Researcher: The target is a bacterial HicB family protein: MTNAMNYKGYFARIDFDGRDNIFVGHVLGVDDRISFHGETVTELTDDFHAAVDHYLSDCEQAGRKPQKPRQES

The starting nanobody, numbered sequentially along its chain, is: EVQLVESGGGLVQAGGSLGLSCSASGLLFSISLVGWYRQAPGKQREFVARILRSGSTKYADTVKGRFTISRDNAKNTVYLQMNSLKPEDTAVYYCSSLGAGNIEYWGQGTLVTVSS

Predicted starting complex, target first:
Amino acid sequence: MTNAMNYKGYFARIDFDGRDNIFVGHVLGVDDRISFHGETVTELTDDFHAAVDHYLSDCEQAGRKPQKPRQES
Amino acid sequence: EVQLVESGGGLVQAGGSLGLSCSASGLLFSISLVGWYRQAPGKQREFVARILRSGSTKYADTVKGRFTISRDNAKNTVYLQMNSLKPEDTAVYYCSSLGAGNIEYWGQGTLVTVSS
């Protein structure tokens, strides 16, 4: 799998939803369901960063250790 | 498990207003995209509106100028304010989100009836 999107050590898979003409992203290597969306690459990238930051913040507030990605360094 | 719960449906007179809400439960992470869809008896489900985490919105032409979608990310809640309601708006309204692995999450629906 080749992945061009990386933020804070997390990677994502990007798909295009032709029904809604929108990009859909899914964060890899984490059992929790983390998705993000955008109509442009810039919006998608910003939402990816927001999704990861939100995951880390939620883990901290809940006292949970965030899962670390295992696939690439 | 992710559950989407709609509320706010009911009976309203034509020209009136009604606010719907969609709350996510059991989820620690904000929902990136939430859409509202509606289905009248005997008709296909149709898109109404959707909102991204950024606040970016899209509306069906049939509701533009009358409906407003908004969200409170801290509460994982999305709202649909429906104004200038018409009998043609009568339907079961569903909220939906696209989750990981291309799984769509749907609520059970809330009935909106607009009487003439």

Modeller: Every structure and every verdict on binding here is computed, not measured.

Researcher: What does F29L do in CDR1?

Modeller: Computed binding goes down sharply. Phe29 rests against the target's Asp32, whereas the leucine mutant has no reliable pose. The smaller side chain may be a poor substitute for a broad aromatic ring.

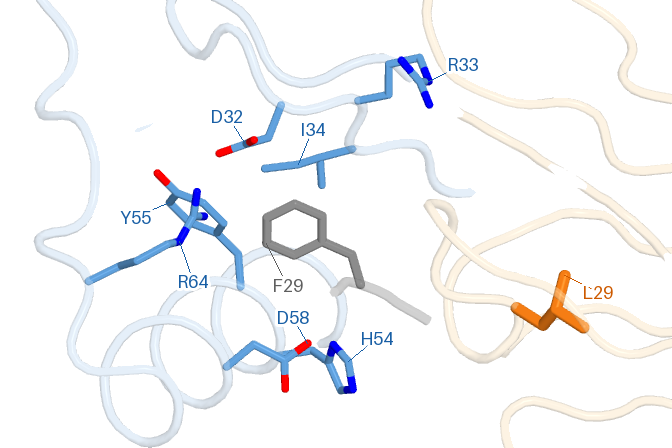
F29L overlaid on the parent's pose near target Asp32, Ile34 and His54, with the old side chain gray, the new one orange and target residues blue. The close-ups each come from a single predicted structure, whose polar contacts are dashed; the text counts only contacts that most of the models share.

Researcher: And L52N+L98D, in CDR2 and CDR3?

Modeller: The pair is predicted to impair binding. Leu52 lies against target Ile22, and Leu98 grazes target Asp17, Val24, Ser35 and His37. The mutant's placement is uncertain, so I can only infer that losing nonpolar surface, or putting an acid near Asp17, is costly.

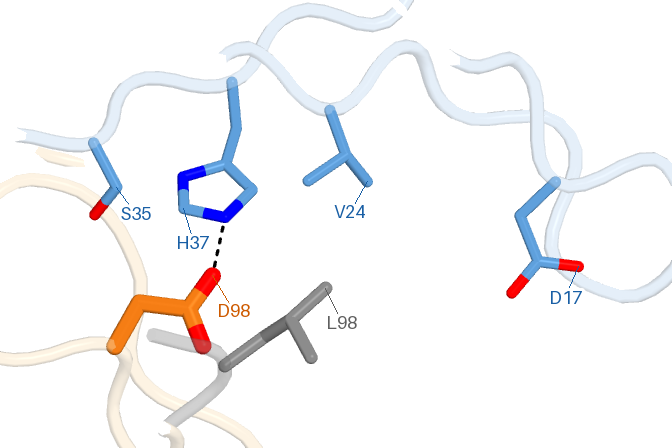
L98D with target Asp17, Val24, Ser35 and His37.

Researcher: How does R53I+E104R fare?

Modeller: Computed binding goes up greatly, and this becomes the parent sequence. In CDR2, Ile53 gives up arginine's salt bridge to target Asp47 but hydrogen-bonds to it through the backbone. It also packs against Ala50 and Ala51 on that helix, a nonpolar patch suited to isoleucine. In CDR3, position 104 switches its salt bridge from target Arg19 to Asp20. Either mutation could account for the gain.

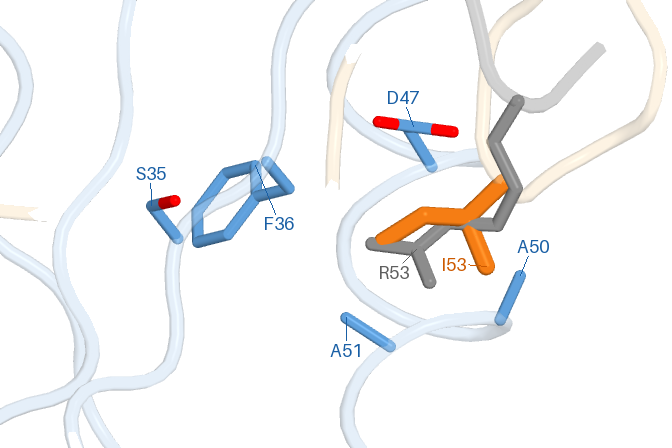
R53I with target Asp47, Ala50 and Ala51.

Researcher: What about L28V+K58Y?

Modeller: It is predicted to be damaging. Position 28 in CDR1 has little target contact either way. In CDR2, Tyr58 hydrogen-bonds to target Glu43 but loses lysine's salt bridge to Glu39, and the binder's Arg50 loses its bridge to Glu43. This acidic patch may prefer a positive charge, though the two mutations aren't separated.

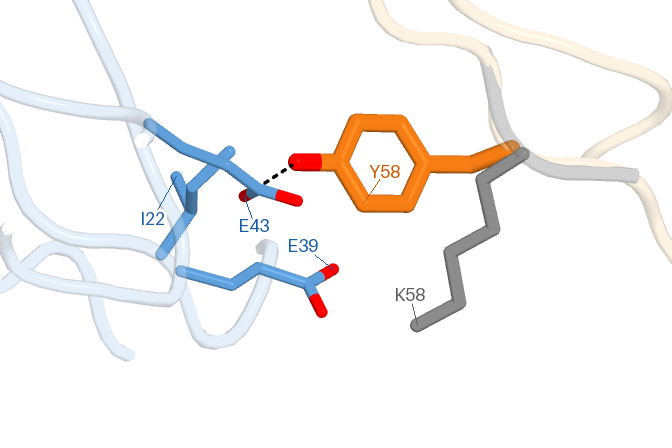
K58Y with target Glu39 and Glu43.

Researcher: Staying in CDR2, what happens with R50Y+L52M?

Modeller: Computed binding falls. Arg50 pairs with both Glu39 and Glu43 of the target, while tyrosine offers only a hydrogen bond to Glu39. Met52 keeps leucine's contact with target His37 and reaches Gly38, but leaves Glu43 and Asp47. The binder's Ser56 also lets go of Glu43, so a looser hold on that residue is a plausible cause.

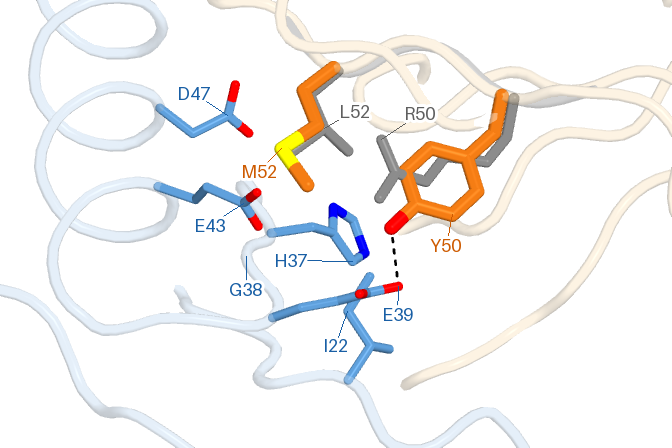
R50Y+L52M with target His37, Gly38, Glu39 and Glu43.

Researcher: And I53V+S54M?

Modeller: These are predicted to impair binding. Both positions keep their backbone hydrogen bonds to target Asp47, but the shorter Val53 no longer reaches Ala51. Met54 spreads over target Glu43, Asp46 and Asp47, yet a greasy side chain probably gains little among acids.

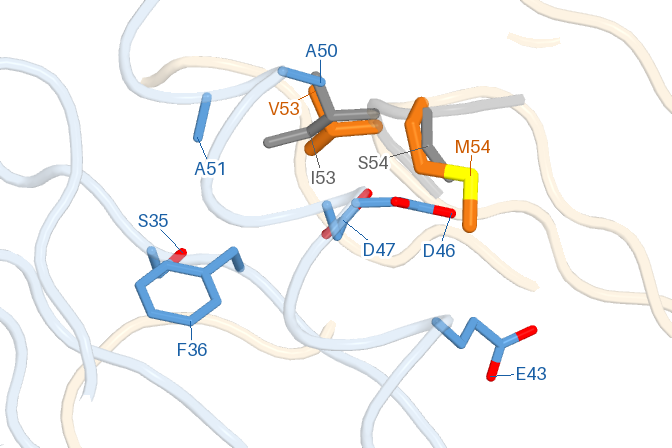
I53V+S54M with target Glu43, Asp46, Asp47 and Ala51.

Researcher: What does S30T+L52Y give?

Modeller: Computed binding goes down. Thr30 in CDR1 touches target His54 just as serine does. Tyr52 adds a hydrogen bond to target Glu39, but position 52 and the binder's Arg50 and Ser56 all lose their links to Glu43. The bulky ring may disturb that network.

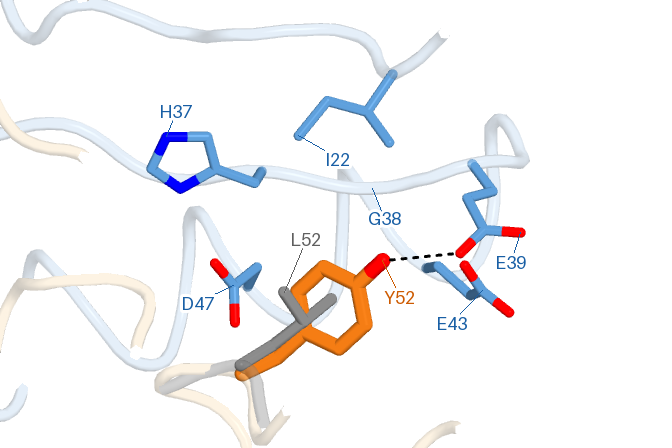
L52Y with target His37, Glu39, Glu43 and Asp47.

Researcher: In CDR3, how about G101Y+N102H?

Modeller: This is predicted to be advantageous, and both join the parent sequence. Gly101 only brushes target His26, whereas tyrosine packs against it and makes a hydrogen bond. His102 trades asparagine's contact with target Val24 for packing and a hydrogen bond at Asp17. The polar rings seem to cover these strand residues better, though their shares are unknown.

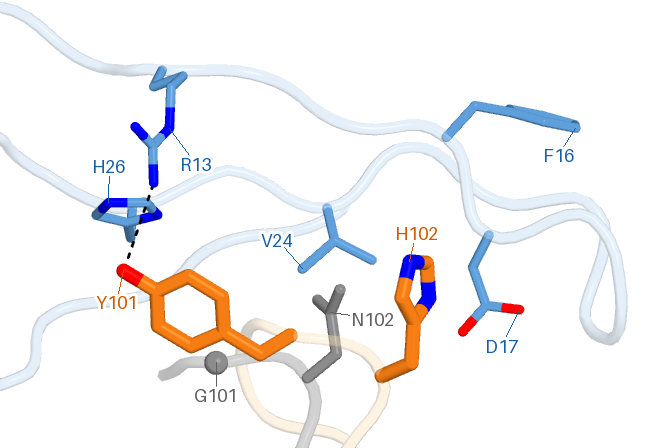
G101Y+N102H with target Asp17, Val24 and His26.

Researcher: What about L33Y+H102N?

Modeller: The prediction is impaired binding. In CDR1, Tyr33 keeps leucine's contact with target His37 and adds Ile22. Asn102 loses the hold on target Asp17 and makes a backbone hydrogen bond to Arg19 instead. Losing Asp17 may matter, but the tyrosine could also be responsible.

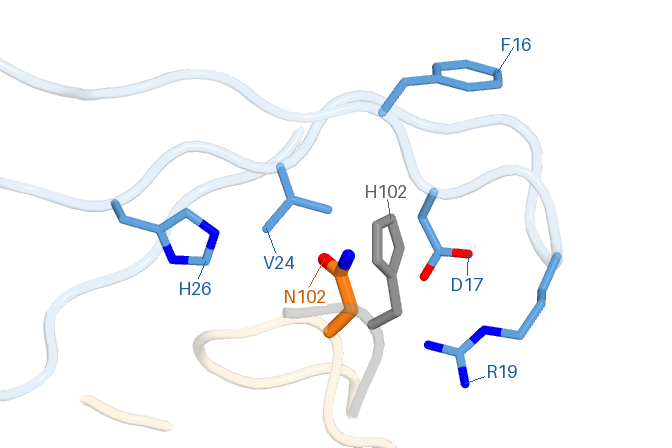
H102N with target Asp17 and Arg19.

Researcher: And G99H alone, in CDR3?

Modeller: It is predicted to be tolerated, with no clear gain, so Gly99 stays. Like glycine, histidine only skims target Val24, Ser35 and His37. Nearby hydrogen bonds to Ser35 rearrange, but the added ring finds no real partner.

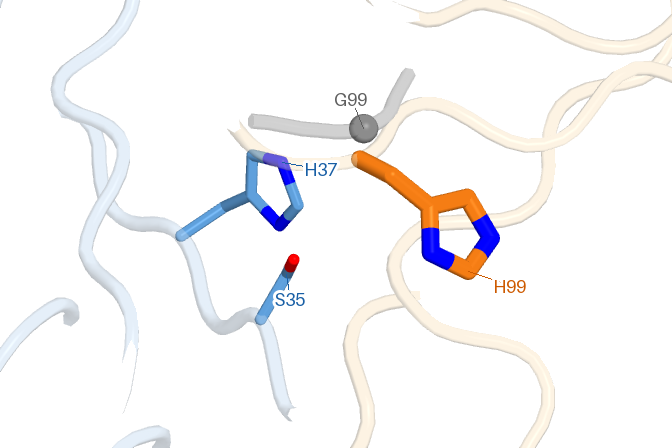
G99H with target Ser35 and His37.

Researcher: What does S30D do in CDR1?

Modeller: Computed binding goes up, and Asp30 enters the parent sequence. Ser30 hardly reaches target His54, while aspartate forms a salt bridge with target Arg33 and hydrogen-bonds to Ser35. Backbone-to-backbone hydrogen bonds also appear, from Asp30 to Arg33 and from the binder's Phe29 to Ser35. The charge pair probably helps seat CDR1 along the target's strand.

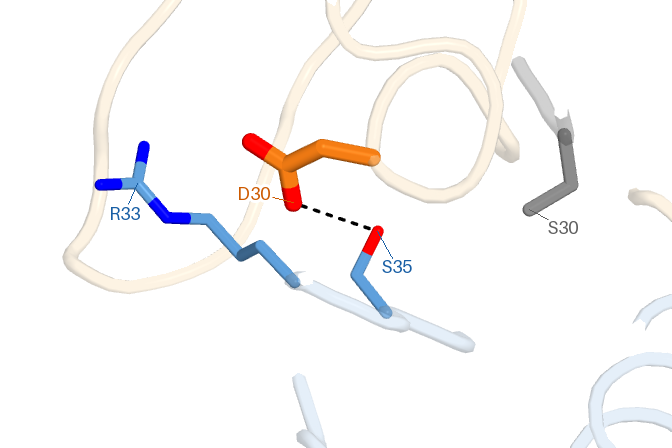
S30D near target Arg33 and Ser35, with the earlier binder overlaid on the mutant's pose.

Researcher: And Y105G, at the end of CDR3?

Modeller: It is predicted to be severely damaging. Tyr105 has only a glancing contact with target Arg33, and losing that doesn't explain so large a drop. Both of those CDR1 backbone bonds vanish too, so the tyrosine may support the binder's loops, or glycine may make them too flexible.

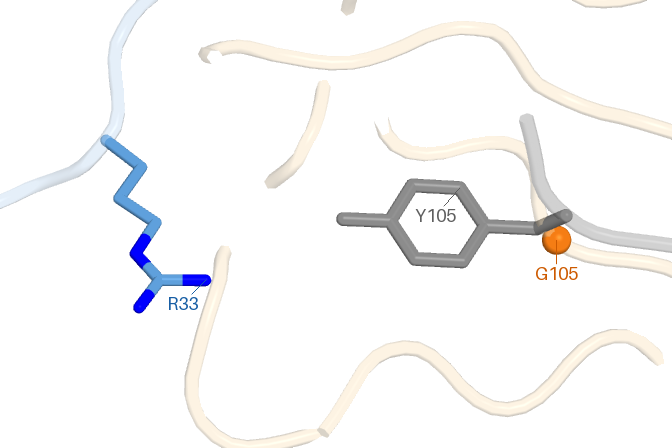
Y105G with target Arg33.

Researcher: How does H102K compare?

Modeller: Computed binding is essentially unchanged, and His102 stays. Lysine still packs against target Asp17 but trades the hydrogen bond there for a salt bridge to Asp15 and a backbone bond to Arg19. Either side chain appears to suit these acidic strand residues.

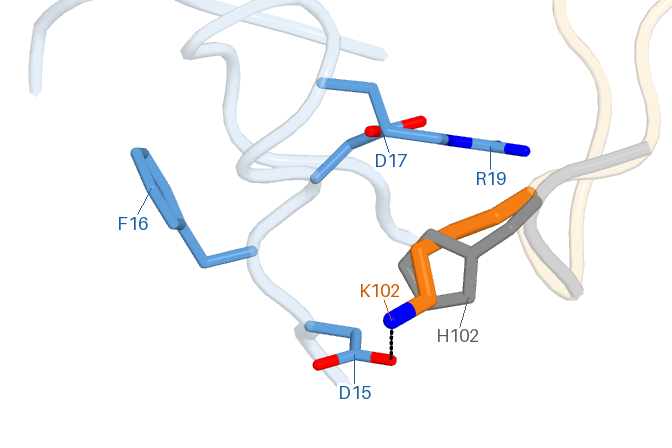
H102K with target Asp15, Asp17 and Arg19.

Researcher: What about F29N?

Modeller: Computed binding drops steeply. In the current parent sequence, Phe29 packs between the target's loop residues Asp32 and Ile34 and its helix residues His54, Tyr55 and Asp58. Asparagine retains only Ile34 and a backbone bond to Ser35, and the binder's Asp30 loses its bridge to Arg33. Since leucine also fares badly, the site seems to need a large ring, and hydrophobicity alone isn't enough.

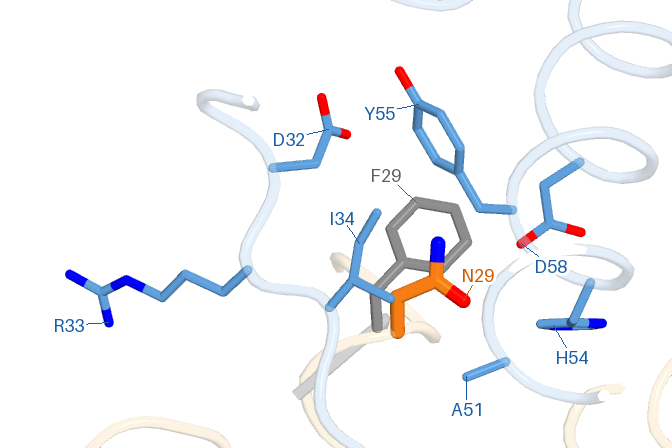
F29N with target Asp32, Ile34, His54, Tyr55 and Asp58.

Researcher: What happens with R50E+L52T?

Modeller: The pair is predicted to be damaging. Glu50 loses arginine's salt bridges to target Glu39 and Glu43, which would likely repel it. Thr52 hydrogen-bonds to target Asp47 but gives up leucine's packing against His37 and Glu43. Both losses could contribute.

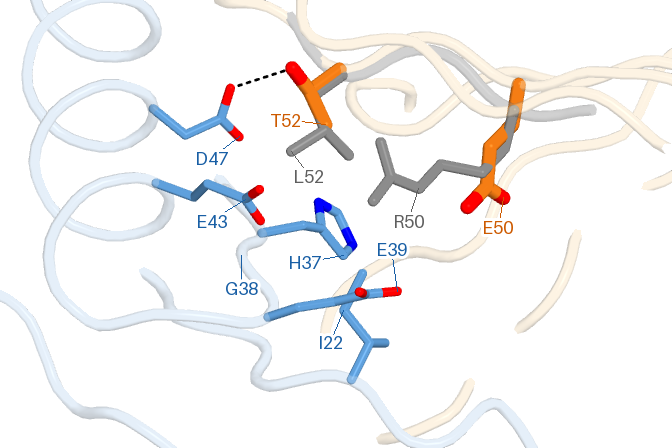
R50E+L52T with target His37, Glu39, Glu43 and Asp47.

Researcher: And L52K+A100S?

Modeller: Computed binding goes down. Lys52 gains a salt bridge to target Glu43, but the binder's Arg50 and Ser56 lose their bonds to it, so the new charge may merely displace existing partners. In CDR3, Ser100 touches target His26 and Arg33 as alanine does, though its effect isn't isolated.

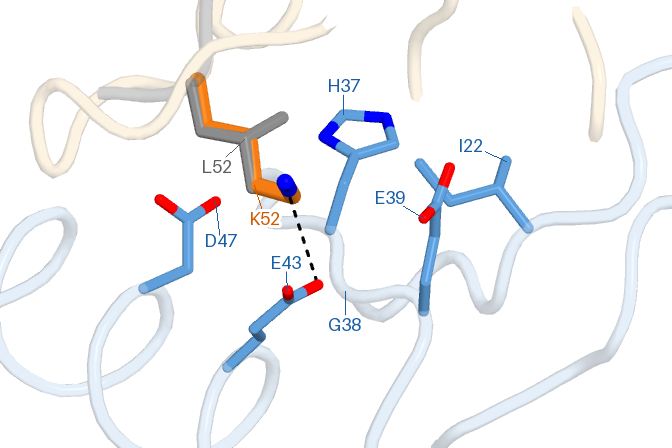
L52K with target His37, Glu43 and Asp47.

Researcher: What does S56N+R104G do?

Modeller: It is predicted to impair binding greatly. In CDR2, Asn56 still touches target Glu43 but lacks serine's hydrogen bond. In CDR3, Gly104 loses the salt bridge to target Asp20. The binder's Phe29 also slips from target Ser35, His54 and Asp58, suggesting a wider shift that can't be assigned to either mutation.

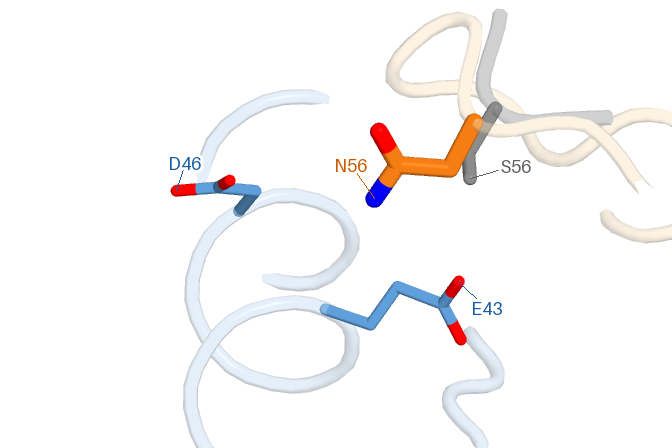
S56N with target Glu43 and Asp46.

Researcher: Which design is best overall?

Modeller: It carries S30D+R53I+G101Y+N102H+E104R, has a confidently modelled interface and is predicted to bind far better than the start: EVQLVESGGGLVQAGGSLGLSCSASGLLFDISLVGWYRQAPGKQREFVARILISGSTKYADTVKGRFTISRDNAKNTVYLQMNSLKPEDTAVYYCSSLGAYHIRYWGQGTLVTVSS

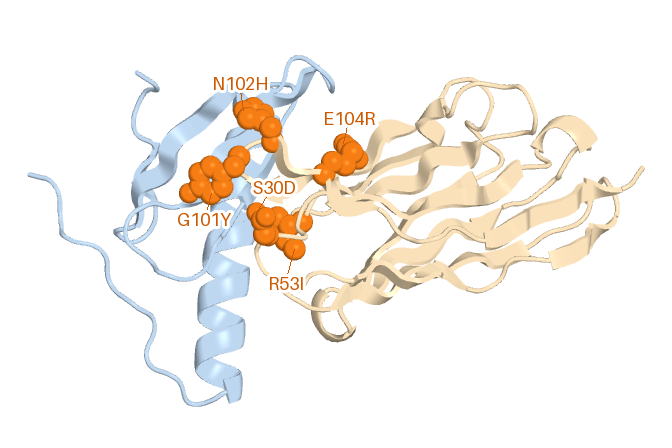
The final complex, with the target pale blue, the binder pale orange and side chains that differ from the start as orange spheres.

Researcher: So what does this target want from a binder?

Modeller: In CDR1, the predictions favor an aromatic Phe29 between the target's Ile34 and the helix around His54, and an acidic Asp30 facing target Arg33 and Ser35. Both rest on single mutations.

In CDR2, where the evidence comes from paired mutations, they favor positive Arg50 and Lys58 at the target's Glu39 and Glu43 patch, with a small hydroxyl on Ser56 bonding to Glu43. Nonpolar Leu52 covers target His37, Ile53 covers the helix alanines, and a small polar Ser54 meets Asp47.

In CDR3, they favor Leu98 against the target's strands, Tyr101 on His26, histidine or lysine at 102 near Asp17, and Arg104 opposite Asp20. Tyr105 is worth keeping despite its slight contact.

They argue against shrinking Phe29, putting glycine at 105, removing the positive charges that face the target's acids, and replacing Leu52, although that is never changed alone. A new contact is a poor bargain when it breaks the existing network around target Glu43.